# Tuning a minibinder against a DUF1844 protein

The starting design was a 74-residue minibinder with three helices, rich in lysine and glutamate. It had no reliably predicted way of sitting on its target, a DUF1844 domain-containing protein from a Myxococcales bacterium. All structures here, and all verdicts on binding, came from computation rather than experiment.

Target sequence (possibly a single domain of the protein): MTDQSKTKKSEGSSIDFSGFVLSLAQSAAIDLGDAPHKDTGKVERDLPQAKQTIDILHLLRAKTQGNLDGDETRLLDGLLYQLQISFVEAQQLKK

Starting binder: QLSEKEKEEQVKFLLRMVFSSERKAKRYAKIIRKELKELGIEIDLDDEEFEKEVMKTQKKQMKSLVKIAKKRLQ

Modelled complex:
């Protein structure tokens, strides 16, 4: 029974990459004040934390370059673009 | 593999981001234009054309994210 590696990669119950980056983007959006915290239902900004999460997404883009399919690439690039816009807006409101 | 509920929550997040980002892009374009003017940098587009170029990028991004959201519902 030597097909364990192939079977596990095709239908695993673990997070896929798209779901993973969406979860990170949602966490950043919450810290930007664009969505309420799931546990409290309150909108609270934490820009240092949001910046850290956005930097993680940038790191993922750099480390995965050349290894993502078209949908994964467009999702990651699109999320980073949207989060950057939201971050700039949040910085302006805080000033 | 994500549950159907988890996929639905991610789609709702994508759609909310798409709808909110259009308004944010308009404000972003205005903020950038104003800051460039304060630095003395002139852009070779009038205010309306500059906003249109930013919104064109937003619309392209918006269509891509909606396509991804539809695929996750399947």
């Amino acid at each position: 029974m030597t097909d364990q590696s192939k079977t596990k990669k095709s239908e695993g119950s673990s997070i896929d990459f798209s779901g993973f980056v969406l979860s990170l983007a949602q966490s950043a959006a919450i810290d930007l004040g664009d969505a309420p915290h799931k546990d409290t239902g309150k909108v609270e900004r934490d820009l240092p934390q949001a910046k850290q999460t956005i930097d993680i997404l940038h790191l993922l883009r750099a480390k995965t370059q050349g290894n993502l399919d078209g949908d994964e690439t467009r999702l990651l690039d699109g999320l980073l673009y949207q989060l950057q816009i939201s971050f700039v807006e949040a910085q302006q409101l805080k000033k | 593999q994500l549950s159907e509920k988890e996929k639905e929550e991610q789609v709702k997040f994508l759609l909310r981001m798409v709808f909110s980002s259009e308004r944010k892009a308009k404000r972003y374009a205005k903020i950038i234009r104003k800051e460039l003017k304060e630095l003395g940098i002139e852009i070779d587009l009038d205010d309306e054309e500059f906003e249109k170029e930013v919104m064109k990028t937003q619309k392209k991004q918006m269509k891509s994210l909606v396509k991804i959201a539809k695929k996750r519902l399947q």

Each step made one or more mutations in the template, meaning the best design so far, and was judged against it. Mutations always refer to the binder.

## Step 1: L14M and L65A

Compared with the template, the binder carrying L14M and L65A showed a loss of predicted affinity. The first put a more flexible side chain into helix 1, and the second cut a leucine in helix 3 back to a methyl group. Less hydrophobic surface may have hurt, but neither design docked convincingly, so no particular contact could be blamed.

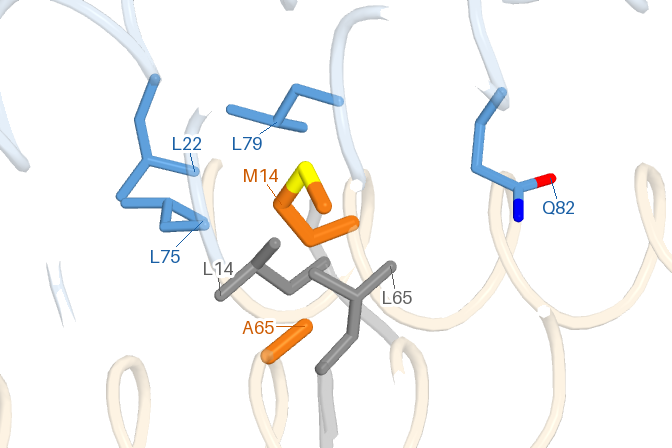
L14M and L65A beside target L22, L75, L79 and Q82, with old side chains in gray, new ones in orange and target residues in blue. Here and below, any dashes link polar atoms that lie close in one sampled model; the discussion ignores those that don't recur across predictions.

## Step 2: F13L

For F13L, the model expected binding to fall. Leucine kept this helix 1 position hydrophobic but gave up the broad, flat face of the ring. The pose remained uncertain, so a need for that ring was only a guess.

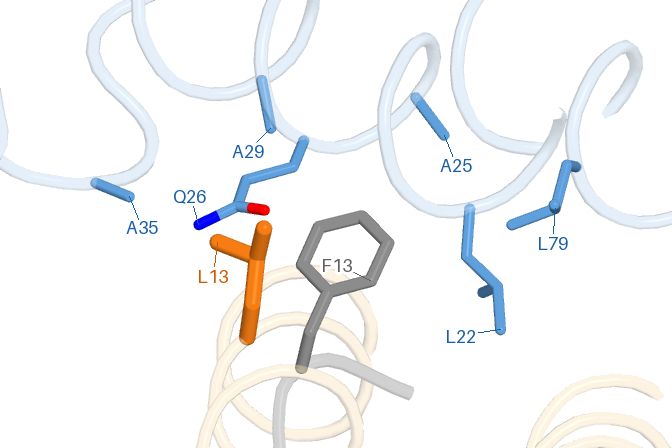
F13L with target L22, A25, Q26, A29, A35 and L79.

## Step 3: F13Y and I31F

With F13Y and I31F in place, predicted affinity decreased. Tyrosine added a hydroxyl to the ring in helix 1, while phenylalanine replaced a compact, branched side chain in helix 2. Both needed more room, but there was no dependable complex in which to check the fit.

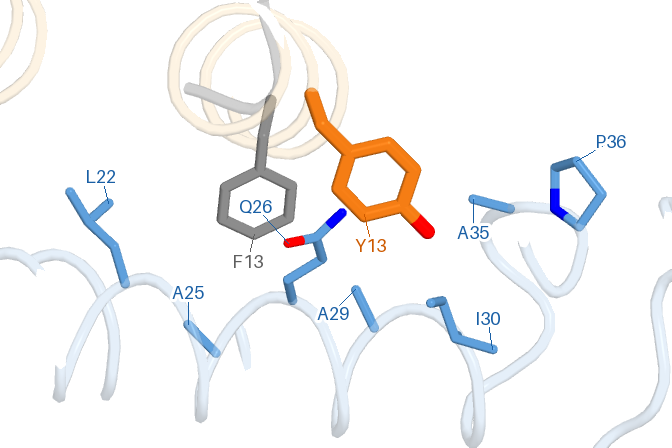
F13Y with target L22, A25, Q26, A29, I30, A35 and P36.

## Step 4: K24L

With K24L, the modelled affinity of the binder for the target fell. This removed a positive charge from helix 2, along with any chance of pairing that position with an acidic residue. Once again the binder found no settled placement, leaving the cause open.

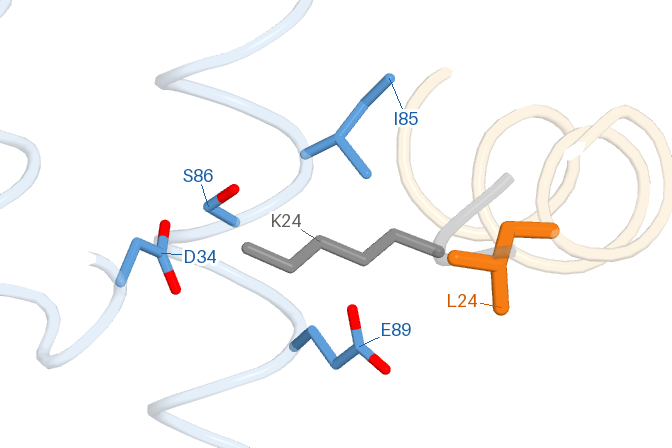
K24L with target D34, I85, S86 and E89.

## Step 5: Q58R and L65K

Relative to the template, Q58R with L65K lost predicted affinity. Both added positive charge to helix 3, one replacing an amide and the other a hydrophobic side chain. Binder L65 had now been replaced twice in weaker designs, though always alongside another mutation and without a trustworthy pose.

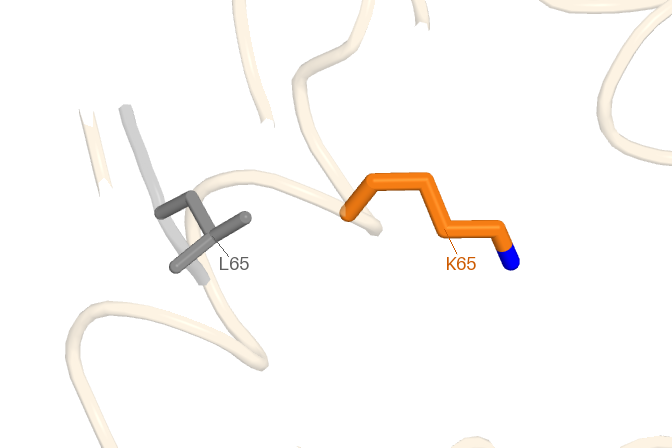
L65K, with the old binder laid onto the new pose and no target residue near enough to draw.

## Step 6: Y28Q

For Y28Q, the model expected binding to rise. The binder now took up a definite position, with its Q28, in helix 2, packed against target I85. Glutamine is slimmer and more flexible than tyrosine, and can both donate and accept hydrogen bonds. I would infer that the ring had kept helix 2 from settling against the target, although the tyrosine version offered no reliable pose to confirm it. Y28Q became part of the template.

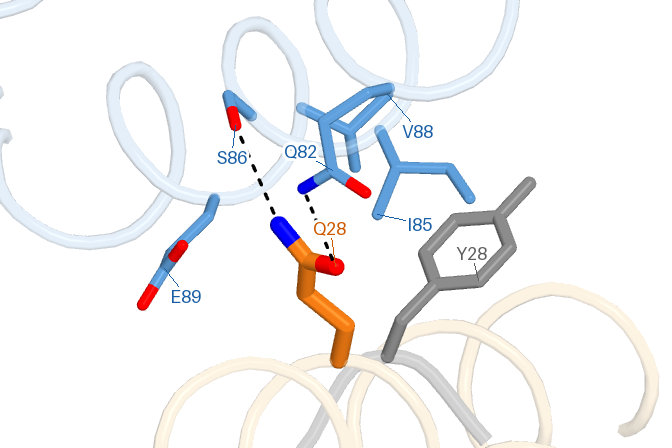
Y28Q with target Q82, I85, S86, V88 and E89.

## Step 7: F13V and K34R

Given F13V and K34R, affinity was predicted to decrease, and the pose became uncertain again. In the template, binder F13 lay on target A25, Q26 and A29, where the small alanines leave room for a ring. Valine has much less reach and is less favorable in a helix. Binder K34, in helix 2, had made no lasting contact, so F13V was the likelier cause, though it was not tested alone.

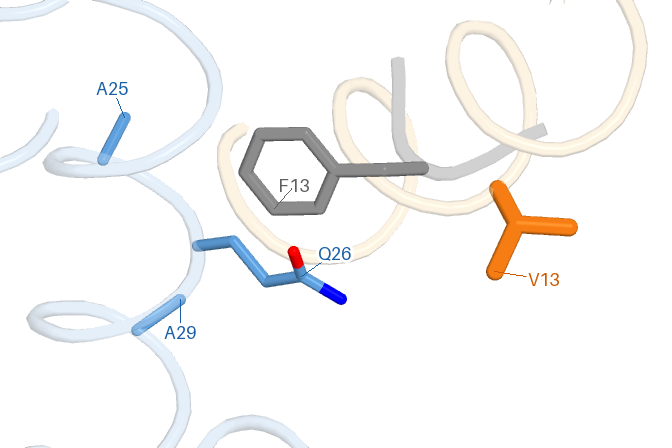
F13V with target A25, Q26 and A29.

## Step 8: Q61E and S64A

With Q61E and S64A, both in helix 3, predicted affinity rose. Binder Q61 had only grazed target G78 and Y81, whereas the glutamate formed a salt bridge with target R74. Binder S64 had made no consistent contact; the alanine brushed that same arginine, and binder L65 now packed against it too.

An arginine offers both a charged tip and a hydrocarbon stem, and this arrangement seemed to use both. Alanine may also have steadied the helix, so the credit could not be divided. Both mutations were carried forward.

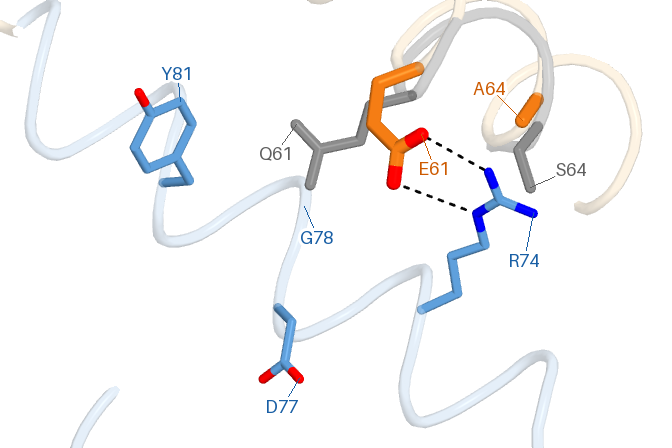
Q61E and S64A with target R74, D77, G78 and Y81.

## Step 9: Q28R and I32L

Against the template, the binder carrying Q28R and I32L showed a large loss of predicted affinity. It no longer docked in a well-defined way. Binder Q28 had packed on target I85, while I32, a turn further along helix 2, had lightly touched target Y81 and I85. Arginine, like the original tyrosine, may have been too large for position 28, but leucine's different branching at 32 could also have contributed.

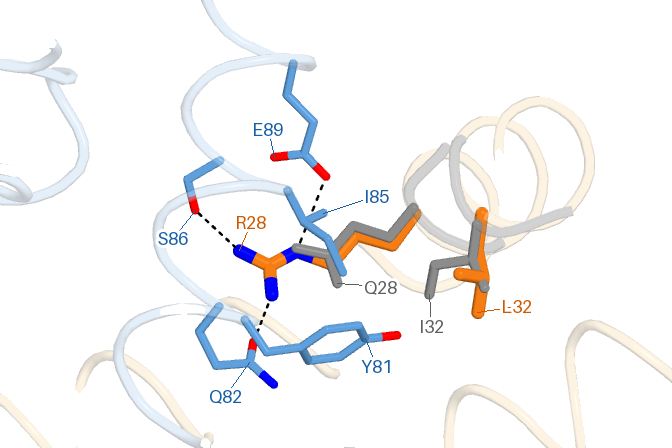
Q28R and I32L with target Y81, Q82, I85, S86 and E89.

## Step 10: E9S, S20T, R23E and V54Q

For E9S, S20T, R23E and V54Q together, the model expected binding to rise sharply. The mutated residues themselves did little at the interface. In helix 1, binder E9 had skimmed target Q26, and the serine skimmed Q26 and K38. Binder positions 20 (in a loop), 23 (helix 2) and 54 (helix 3) had no persistent target contact before or after.

The new interactions appeared elsewhere: binder Q28 hydrogen-bonded to target Q82 and S86, and binder Q58 to target Q82. Perhaps the mutations adjusted how the helices sat and brought those amides into register, but the contacts did not reveal which mutation mattered. All four entered the template.

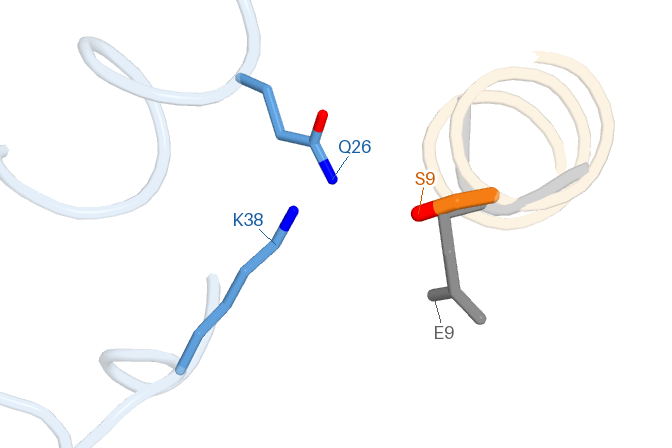
E9S with target Q26 and K38.

## Step 11: L65M and K67R

With L65M and K67R introduced, affinity was predicted to drop steeply. Binder L65 had packed on target R74, L75, G78 and L79, where the glycine leaves a hollow in the helix surface. Methionine kept L75, G78 and L79 but lost R74, suggesting that branched leucine filled this site better than a flexible, unbranched chain. Binder position 67, also in helix 3, made no regular contact as either lysine or arginine.

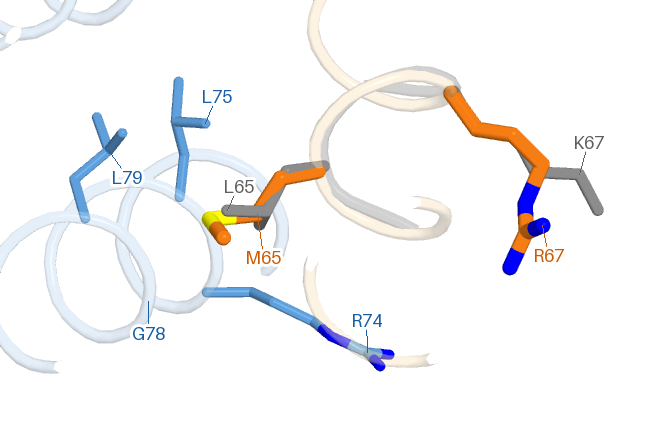
L65M and K67R with target R74, L75, G78 and L79.

## Step 12: Q1E, R16Q, A69I and R72M

With Q1E, R16Q, A69I and R72M, modelled affinity fell a long way. The binder's N-terminal residue lost its faint contact with target S13, and position 16 in helix 1 lost its light touch on target D34, A35 and P36. In helix 3, binder A69 had just reached target L22, while isoleucine packed on L22 and L75. Binder R72 gave up its salt bridge to target D16, and the methionine lay on target S18, D71 and E72.

The pose also shifted. Binder L2 left target G19, and binder Q10 lost both its hydrogen bond to the G19 backbone and its packing on target L22. Extra bulk at 69 may have displaced helix 1, and removing positive charge near an acidic surface may have added to the cost, but the effects could not be separated.

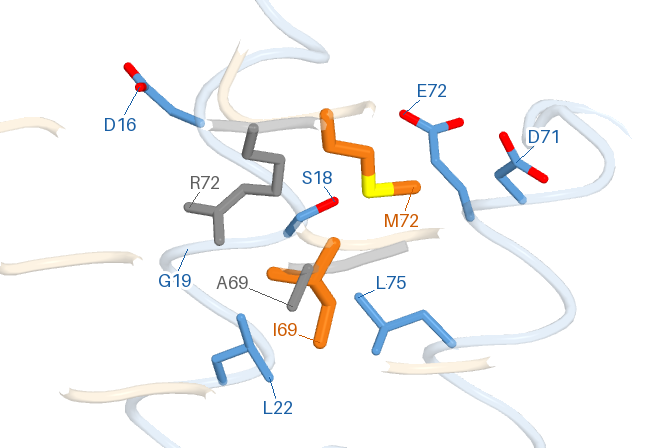
R72M and A69I with target D16, S18, G19, L22, D71, E72 and L75.

## Step 13: I32Y

Compared with the template, the I32Y binder showed essentially no change in predicted affinity. Isoleucine had packed on target I85, and tyrosine covered Y81 as well. Binder I31 gained packing on target I85, while binder Q54 hydrogen-bonded to target Y81 and binder Q58 packed against it. However, the salt bridge from binder R72 to target D16 disappeared. Gains in one region seemed to be offset in another, and the template kept I32.

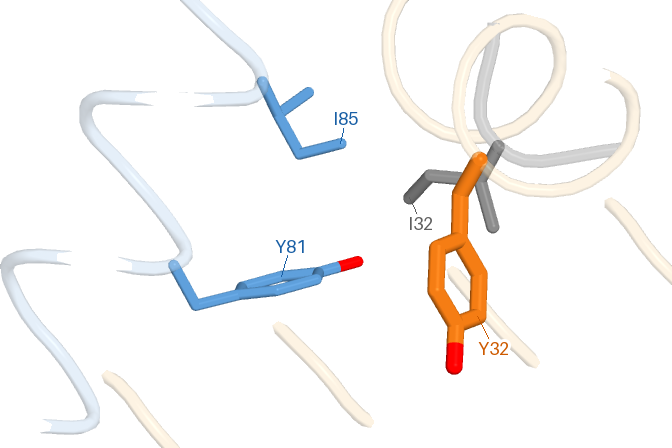
I32Y with target Y81 and I85.

## Step 14: K67R

For K67R alone, the model expected binding to hold. Neither side chain engaged the target consistently, and the charge was conserved. The mutation was not adopted, but it pointed to L65M as the probable source of the large loss in step 11, which had used the same template.

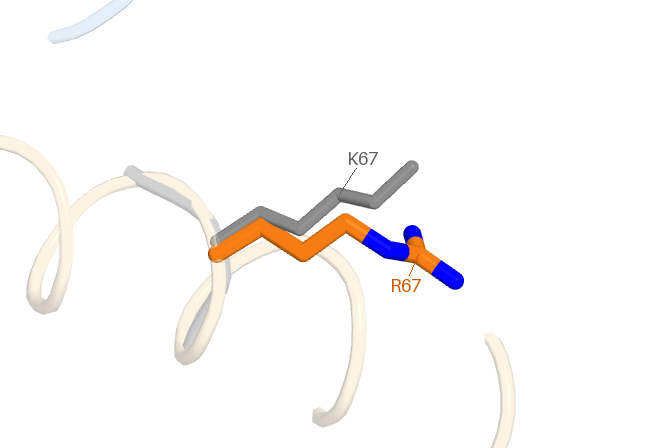
K67R, with no target residue close enough to be shown.

## Step 15: I31M

With I31M, affinity was predicted to decrease severely. Binder I31 had packed on target V88, E89 and Q92. Methionine kept these and reached I85, and binder R72 gained packing on target S18. But binder L2 came off target G19, binder M17 came off target Q82, and binder K24 lost its salt bridge to target E89. My reading is that compact isoleucine set the spacing of helix 2, and a longer side chain disturbed the fit well beyond its own site.

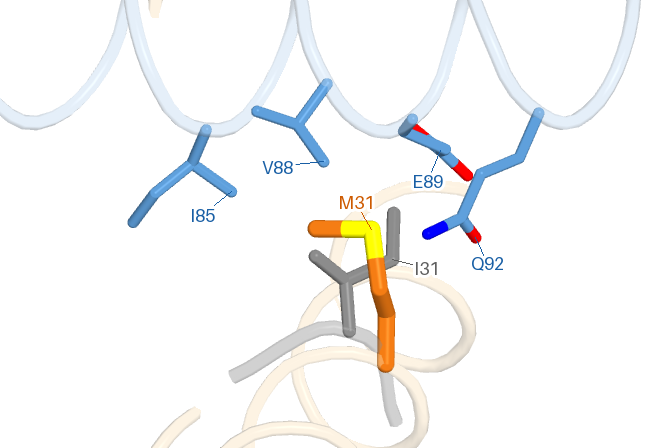
I31M with target I85, V88, E89 and Q92.

## Step 16: R72E

With R72E, the binder's predicted affinity fell. The arginine's salt bridge to target D16 was gone. The glutamate hydrogen-bonded to and packed on target S18, and binder L73 gained contact with target L22, but the new negative charge sat close to target D69, D71 and E72. Repulsion from that acidic cluster, together with the lost bridge, probably outweighed the additions.

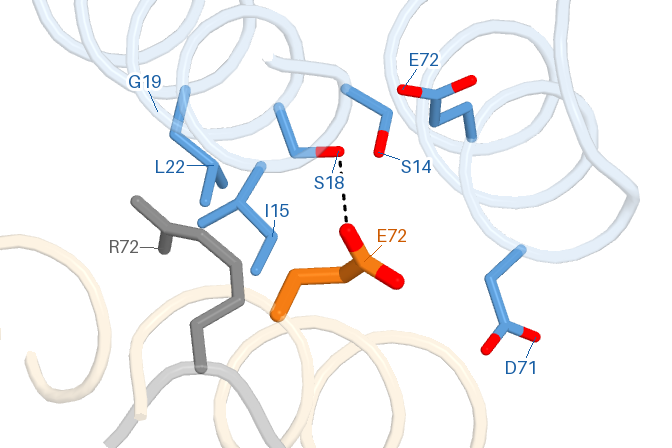
R72E with target S14, I15, S18, G19, L22, D71 and E72.

## Step 17: Q1S

Relative to the template, Q1S left predicted affinity about where it was. The terminal glutamine had only brushed target S13, and serine made no stable contact. So marginal a touch between flexible segments apparently counted for little, and the template was unchanged.

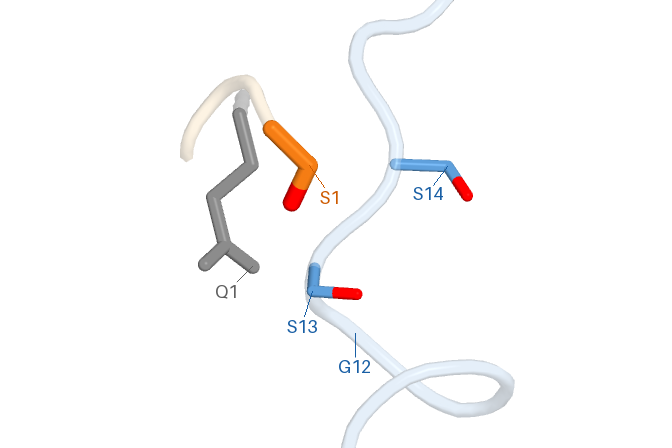
Q1S with target G12, S13 and S14.

## The final design

The best design was the one from step 10, carrying E9S, S20T, R23E, Y28Q, V54Q, Q61E and S64A. It had a confidently modelled interface and was predicted to bind far better than the start.

Final binder: QLSEKEKESQVKFLLRMVFTSEEKAKRQAKIIRKELKELGIEIDLDDEEFEKEQMKTQKKEMKALVKIAKKRLQ

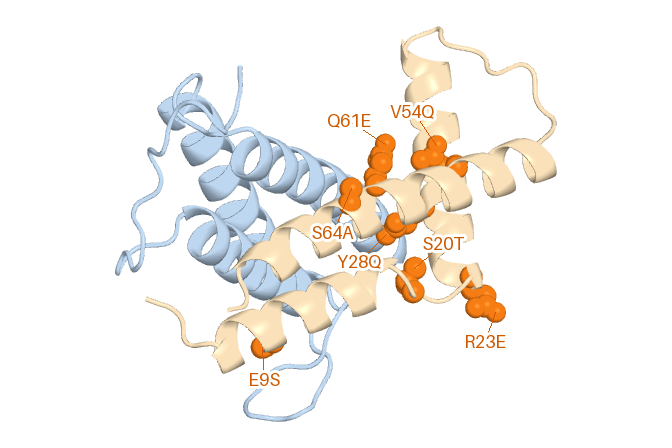
The whole final complex, with the target in pale blue, the binder in pale orange and side chains that differ from the start as orange spheres.

## What this target wants from a binder

The predictions favored a binder that met two target helices with close-fitting side chains. On the first, binder F13 covered target A25, Q26 and A29, and binder L14 packed on target L22. Binder Q10 hydrogen-bonded to target S23 and the backbone of G19, with binder L2 resting on that glycine. Every design that replaced F13 scored worse.

Along the second, the predictions favored leucine at binder 65 over target R74, L75, G78 and L79, flanked by binder I68, and isoleucine at binder 31 against target V88, E89 and Q92. Binder 32 accepted isoleucine or tyrosine beside target I85. Between these patches, neutral amides suited the polar surface: binder Q28 hydrogen-bonded to target Q82, S86 and E89, and binder Q58 to target Q82, against which binder M17 and M62 also packed.

Around the edges, positive side chains were favored. Binder K24 paired with target D34 and E89, R27 with target E89, K71 with target D71, and R72 with target D16. The bridge from binder E61 to target R74 accompanied an earlier gain but was not among the final design's main contacts.

The predictions argued against methionine at binder 31 and probably 65, large residues at 28, loss of the lysine at 24, and negative charge at 72. Conservative changes at binder 1 and 67 mattered little. Extra local packing was a poor guide by itself, since it repeatedly came at the expense of contacts elsewhere.